Substitutions in a nanobody designed against an antibiotic biosynthesis monooxygenase

The target is an antibiotic biosynthesis monooxygenase from Sphingomonadaceae, possibly a single domain of it. The site spans helices, a loop and a strand, and combines acidic and nonpolar surface.

Target sequence: MKIVIARAQVISDMREVFVGAAGACVAATRREPGCLAYDMYESLTEPGVFVAVEQWESEVAIDAHFLLPHTAAFLETAARCVTTPPLIEEYEASERRVR

Starting nanobody (VHH): EVQLLESGGGLVQAGDSLRLSCAASGRTPRLLATGWFRQAPGKEREFVAAISRIDGRTYYADSVKGRFTISRDNAKNTVYLQMNSLKPEDTAIYYCAAARWWFGGRTLPESDYDYWGQGTQVTVSS

Co-folded model of the target and the binder:
Amino acid sequence: MKIVIARAQVISDMREVFVGAAGACVAATRREPGCLAYDMYESLTEPGVFVAVEQWESEVAIDAHFLLPHTAAFLETAARCVTTPPLIEEYEASERRVR
Amino acid sequence: EVQLLESGGGLVQAGDSLRLSCAASGRTPRLLATGWFRQAPGKEREFVAAISRIDGRTYYADSVKGRFTISRDNAKNTVYLQMNSLKPEDTAIYYCAAARWWFGGRTLPESDYDYWGQGTQVTVSS
């Protein structure tokens, strides 16, 4: 199982545009085969800082995600909204436990 | 991983044309931009051209606009640089580079390119 954490700084004037595109991407991505969880959050203490938290069955599922039209549409919009390339961290998780 | 392999360099006369190819292999779906850079002897490496995989937009250095054309064949994961009306000033090692991000409306700085090819020599004699 893969965990992805992606962090980006959004230009203040572009916040509404980014949030709209992000919401559409979240809805579509949650329907993908191999997507276990997908959502985006804004930092409580750093306005304009957004974090995507994603769970995927495999690296193959992530690669397939990058080829889909809804992902391309989001990335096209996000490229106009962020100040720098997003910081993306990927982790391999061996076990998930719910407490 | 990603590997980039340039080909198509060589020795030509001023006014001739060459086409460079950059074939990408490995985990290429996350590559969002491919570009060409060049380095002449004793000079800093400089941007030449780039293309976005997302929307197909192209970007060119002023020194090559109208003479060079970048294009992409998605089926082959290959980016081409068609170089027409070559000048002795175009003599350089040409590097293919790929990035996991891009900005609409402008190019990425060289430091944002994550993967680099080995380079191919282009020599233009007068």

All structures here are modelled, and every verdict on binding is a prediction drawn from them, not a measurement. Residues are numbered sequentially along each chain, without an antibody scheme.

At the start, the binder's CDR1 faces the acidic patch, where Arg27 and Arg30 between them form salt bridges with target Glu59, Asp63 and Glu90. In CDR2, Ile54 rests on target Ala72 and Glu76. In CDR3, Trp101 covers target Leu75, Ala78, Ala79, Val82, Pro85 and Pro86, while Phe103 lies along the target loop. Each design is made from, and compared with, the best so far, called the working design.

I54V+W101I is predicted to bind much worse. No reliable pose emerges. Both substitutions shrink side chains that lay against the target, so lost nonpolar packing is a likely cause.

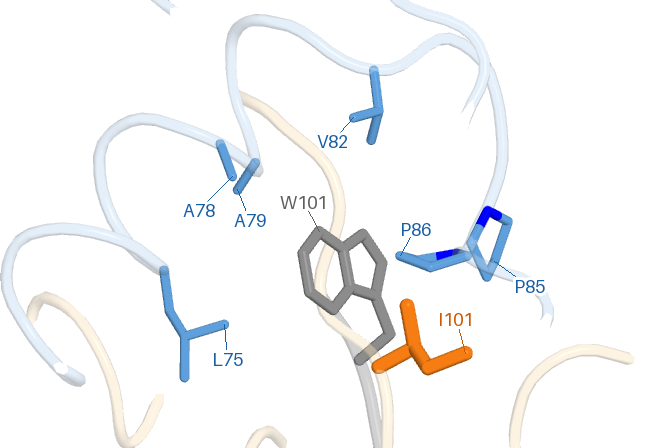
W101I overlaid on the earlier pose near target Leu75 and Pro85, with the old side chain gray, the new one orange and target residues blue. Only one of the repeated predictions is pictured each time, with dashes for its possible hydrogen bonds; the text follows the consensus of the predictions, so the two can differ.

S52D+D55G, in CDR2, is predicted to bind worse. Asp55 sat near target Glu76, so removing its charge might ease repulsion, but another acid arrives at position 52, which had no stable contact. The pose is uncertain and leaves the loss unexplained.

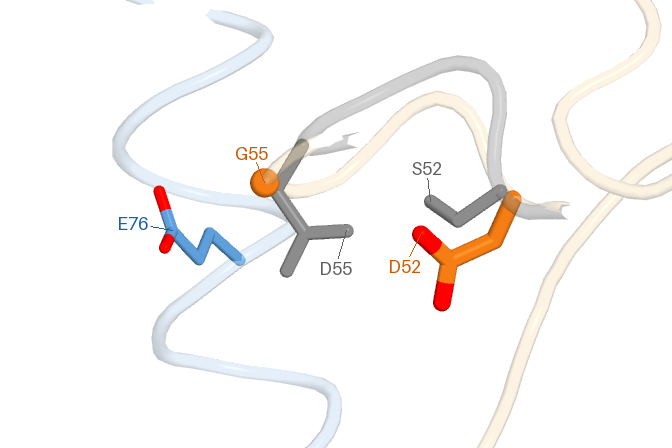
S52D+D55G overlaid on the earlier pose, beside target Glu76.

With R27Y+L31I, in CDR1, predicted binding is better. Tyr27 gives up the salt bridges to target Glu59 and Asp63, and position 31 has no lasting contact before or after. The gain may be indirect: binder Thr28 now hydrogen-bonds to target Asp63, and binder Arg30 reaches target Glu59. This becomes the working design.

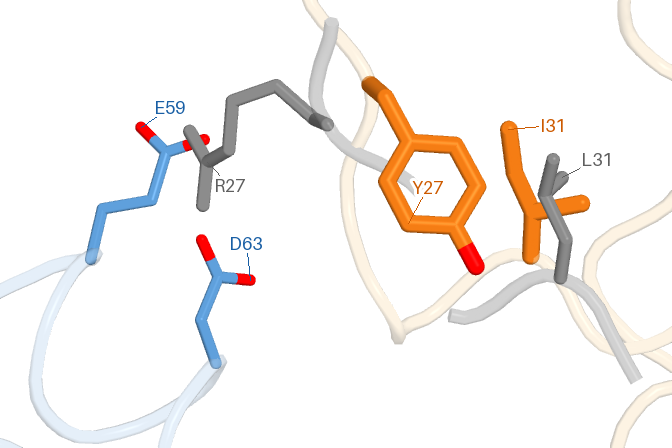
R27Y+L31I with target Glu59 and Asp63.

T28I+P29T is predicted to bind worse. Ile28 cannot keep the side-chain hydrogen bond to target Asp63. Thr29 supplies one, but loses proline's packing against target Asp63 and Leu67. Binder Arg53 also loses its hydrogen bond to the backbone of target Phe66, so the exchange appears to cost more than it returns.

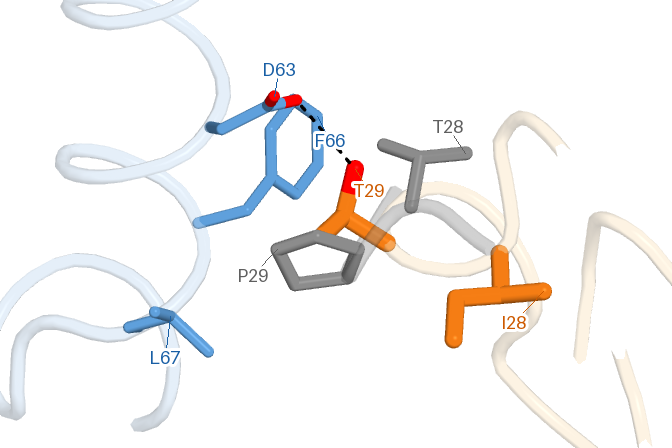
T28I+P29T with target Asp63, Phe66 and Leu67.

For R30I+F103T, the prediction is much worse binding. Arg30 paired with target Glu59, Asp63 and Glu90, and Phe103 covered target Thr83, Thr84 and Pro85. The variant cannot be placed with confidence, and either loss could be responsible.

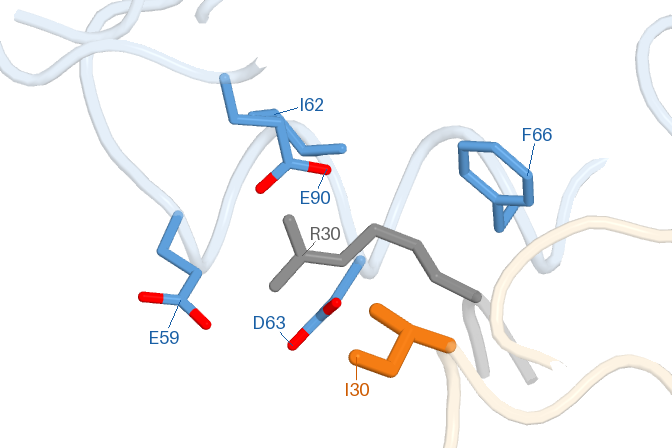
R30I overlaid on the earlier pose, near target Glu59, Asp63 and Glu90.

R30Y+L32V+L108R is predicted to bind much worse. Tyrosine lacks Arg30's charge, valine shortens a side chain that met target Phe66 and Leu75, and Arg108 puts a charge where leucine grazed target Pro85. With no dependable pose, these possible costs cannot be separated.

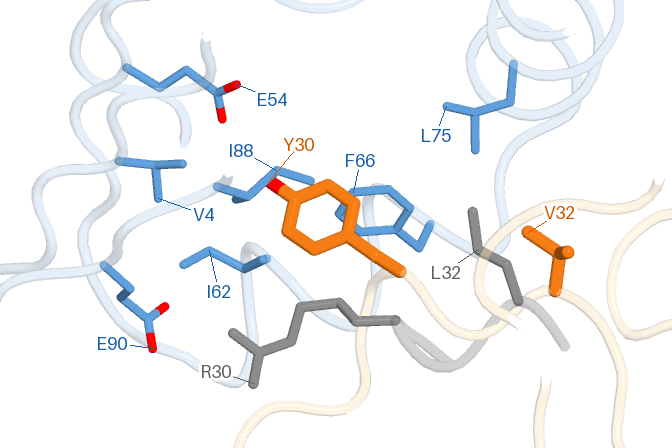
R30Y+L32V with target Phe66, Leu75 and Glu90.

Predicted binding is much worse with P29W+F103Y. Pro29 sat against target Asp63 and Leu67, where tryptophan may be too bulky, and Tyr103 adds a hydroxyl to the ring on the target loop. No convincing pose is available to check either idea.

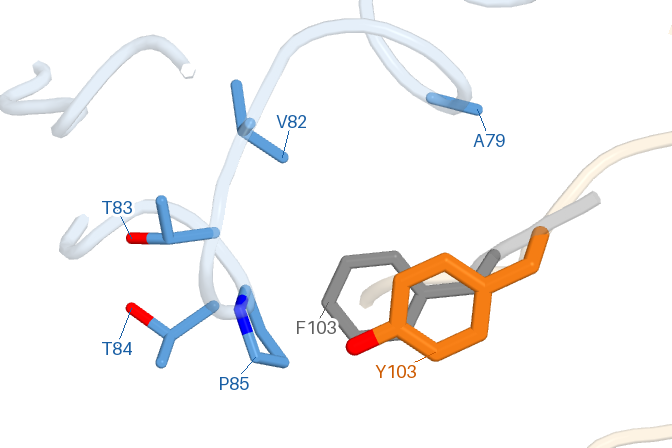
F103Y with target Thr83, Thr84 and Pro85.

T28N+R100G is predicted to bind worse. Thr28's hydrogen bond to target Asp63 disappears, as does the salt bridge from Arg100, in CDR3, to target Glu90. Neither replacement holds a contact, which suggests a cost to removing partners of the target's acids.

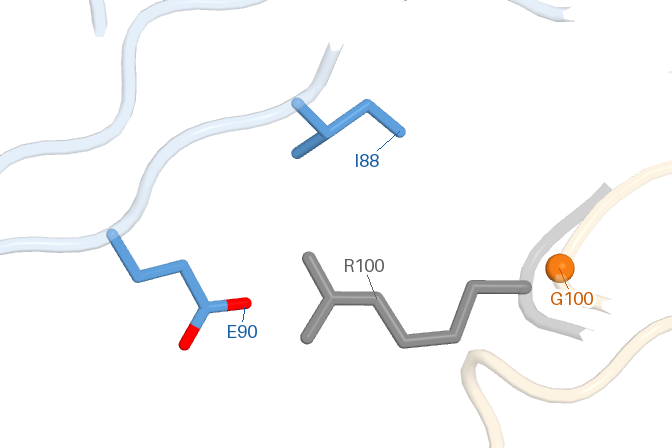
R100G with target Ile88 and Glu90.

Y27R+R30I+P109S gives much worse predicted binding. The pose shifts: Ile30 meets target Phe66 and pairs backbone to backbone with target Ile88, while binder Thr28 and Pro29 leave target Asp63. Position 109 stays out of contact. Arg27 forms a salt bridge only with target Glu59, apparently too little to replace those of Arg30.

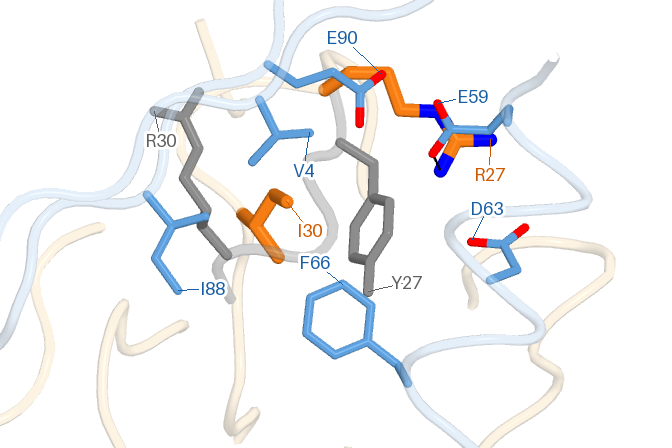
Y27R+R30I with the old binder overlaid on the new pose, near target Glu59, Ile88 and Glu90.

Y27R+P29A+G104P is predicted to bind much better. This time Arg27 pairs with target Glu59, Asp63 and Glu90. Ala29 keeps the packing on target Asp63 and Leu67, and Pro104 settles onto target Ala79, which glycine only brushed. Alanine may let CDR1 adjust while proline stiffens CDR3, though no substitution can be credited alone. All three enter the working design.

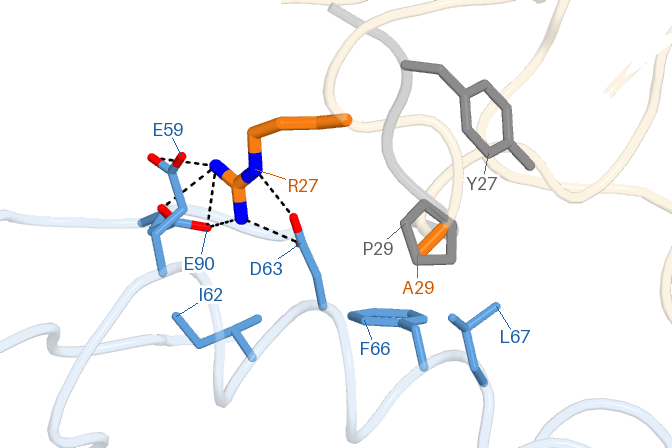
Y27R+P29A with target Glu59, Asp63, Leu67 and Glu90.

R30I+T34M+F103T leaves predicted binding about the same. Ile30 still meets target Phe66 but lacks the salt bridge to target Glu90, Thr103 lets go of the target loop, and position 34 remains out of contact. R30I+F103T was very costly earlier, so the new working design seems more tolerant, perhaps because Arg27 now serves the acidic patch. These substitutions are not kept.

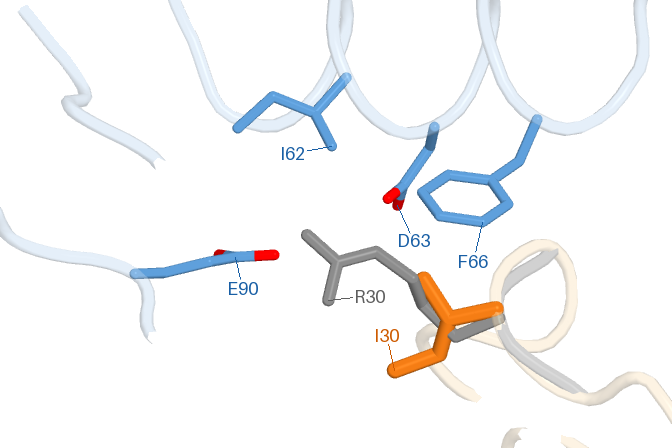
R30I with target Ile62, Asp63, Phe66 and Glu90.

W101Y+P104Y+R106N, all in CDR3, is predicted to bind much worse. Of tryptophan's broad footprint, Tyr101 keeps only target Pro85 and Pro86. Asn106 loses arginine's hydrogen bond to the backbone of target Thr83. Tyr104 reaches target Arg80 as well as Ala79, seemingly without making up the difference.

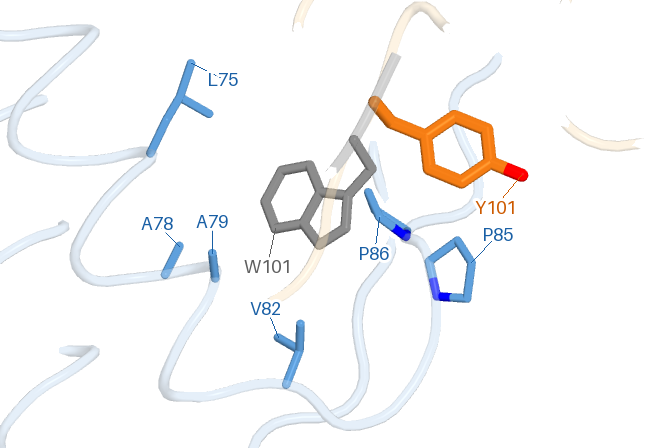
W101Y with target Leu75, Ala78, Pro85 and Pro86.

With R27F+D55H+W101Y, the nanobody is predicted to bind much worse. Its placement becomes uncertain. Removing the acid near target Glu76 presumably cannot offset losing Arg27's salt bridges and shrinking the ring at position 101.

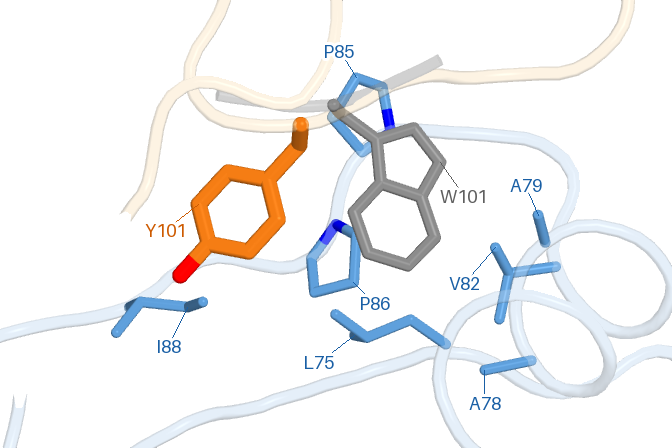
W101Y overlaid on the earlier pose, near target Leu75, Val82 and Ile88.

The prediction for W102L+D112S is much worse binding. Trp102 lay across target Leu75, Glu76 and Ala79, whereas leucine only skims Ala79. Asp112 had just a glancing contact with target Pro85, which serine drops, so the lost aromatic surface is the likelier cause.

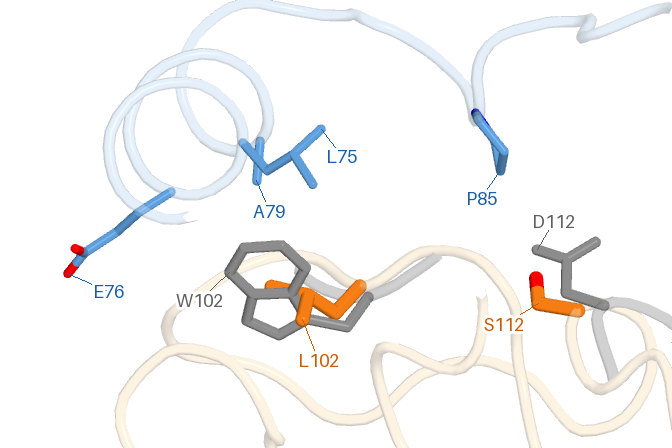
W102L+D112S with target Leu75, Glu76, Ala79 and Pro85.

I54Y+D55Q+P104Y is predicted to bind much worse. Locally CDR2 gains: Tyr54 adds contact with target Leu75 and a hydrogen bond to the backbone of target Phe66, and Gln55 meets target Glu76 without repulsion. However, binder Arg53 loses its own bond to that backbone, binder Arg27 loses target Glu90, and position 104 trades target Ala79 for Arg80. The larger side chains may disturb the wider fit.

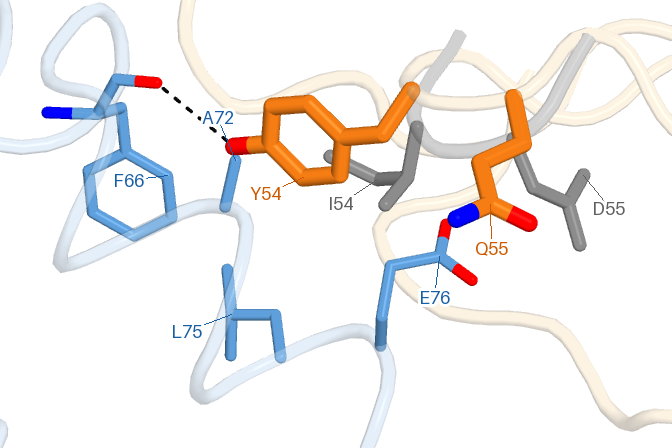
I54Y+D55Q with target Phe66, Ala72, Leu75 and Glu76.

R30I+R57N is predicted to bind better. Arg30's packing on target Phe66 and salt bridge to target Glu90 give way to light contact with target Asp63 and Phe66. Position 57 has no stable contact in either form. The contacts do not explain the gain, although Arg27 may have made a second arginine in CDR1 unnecessary. Both substitutions join the working design.

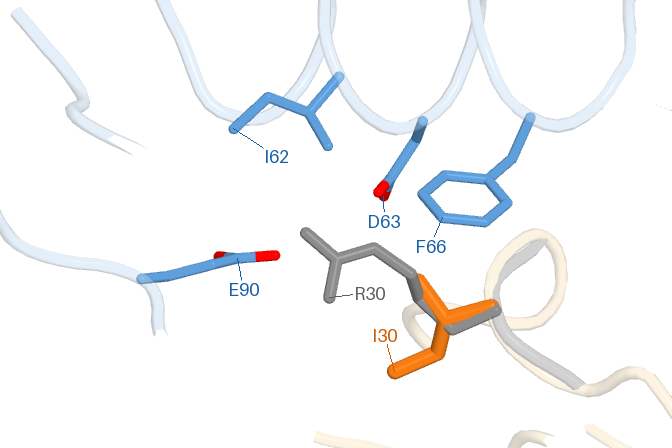
R30I beside target Asp63, Phe66 and Glu90.

W101Y+R106Q makes predicted binding much worse. Tyr101 keeps part of the nonpolar patch but misses target Leu75 and Ala78, and Gln106 loses the hydrogen bond to the backbone of target Thr83. Both replacements may simply lack the reach.

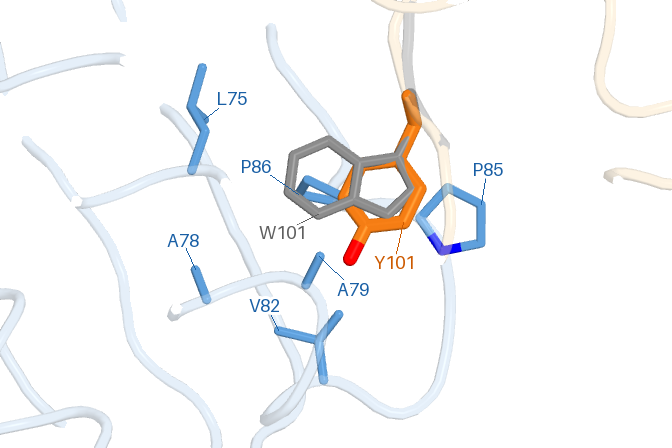
W101Y with target Leu75, Ala78, Ala79 and Val82.

R27D+R53K is predicted to bind much worse. No trustworthy pose is found. Asp27 would face target Glu59, Asp63 and Glu90 with a like charge, and lysine may not reproduce Arg53's hydrogen bond to the backbone of target Phe66.

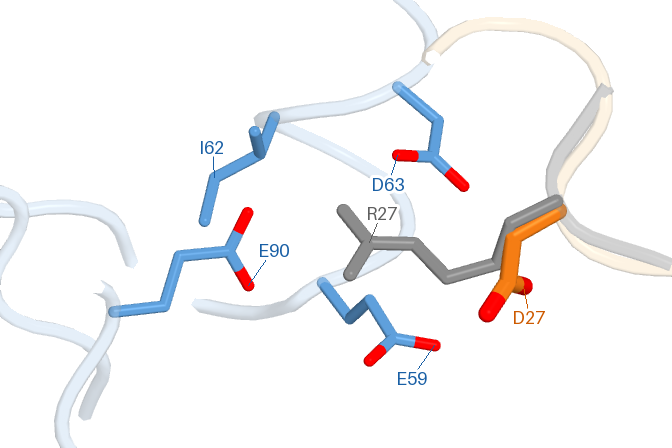
R27D overlaid on the earlier pose, near target Glu59, Asp63 and Glu90.

The best design overall carries P29A+R30I+L31I+R57N+G104P, with position 27 back at its original arginine. It is predicted to bind much better than the start, and its interface is modelled with confidence.

Final sequence: EVQLLESGGGLVQAGDSLRLSCAASGRTAIILATGWFRQAPGKEREFVAAISRIDGNTYYADSVKGRFTISRDNAKNTVYLQMNSLKPEDTAIYYCAAARWWFPGRTLPESDYDYWGQGTQVTVSS

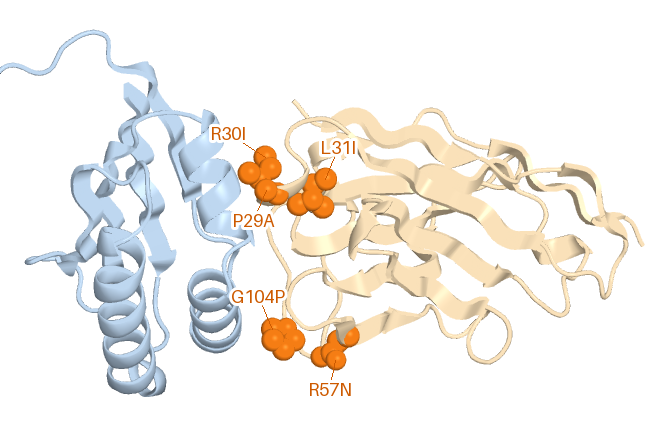
The final complex, with the target pale blue, the binder pale orange and side chains that differ from the start as orange spheres.

The predictions favor a binder that meets the target's acidic patch with a well-placed positive charge, here Arg27 reaching target Glu59, Asp63 and Glu90. They favor a small residue at binder position 29 against target Asp63 and Leu67, and accept isoleucine at 30 only in designs that also have Arg27, Ala29 and Pro104. The favored interface keeps Leu32 on target Leu75, Arg53 bonded to the backbone of target Phe66, and Ile54 on target Ala72 and Glu76.

On the nonpolar side, they favor the broad rings of binder Trp101 and Trp102, a compact Pro104 on target Ala79, and Arg106 reaching the backbone of target Thr83. Binder Phe103 covers the target loop but appears dispensable in at least one setting. They disfavor designs that shrink either tryptophan, put bulky aromatics at binder positions 29, 54 or 104, or place an acid at 27, although each of those changes was seen only alongside others.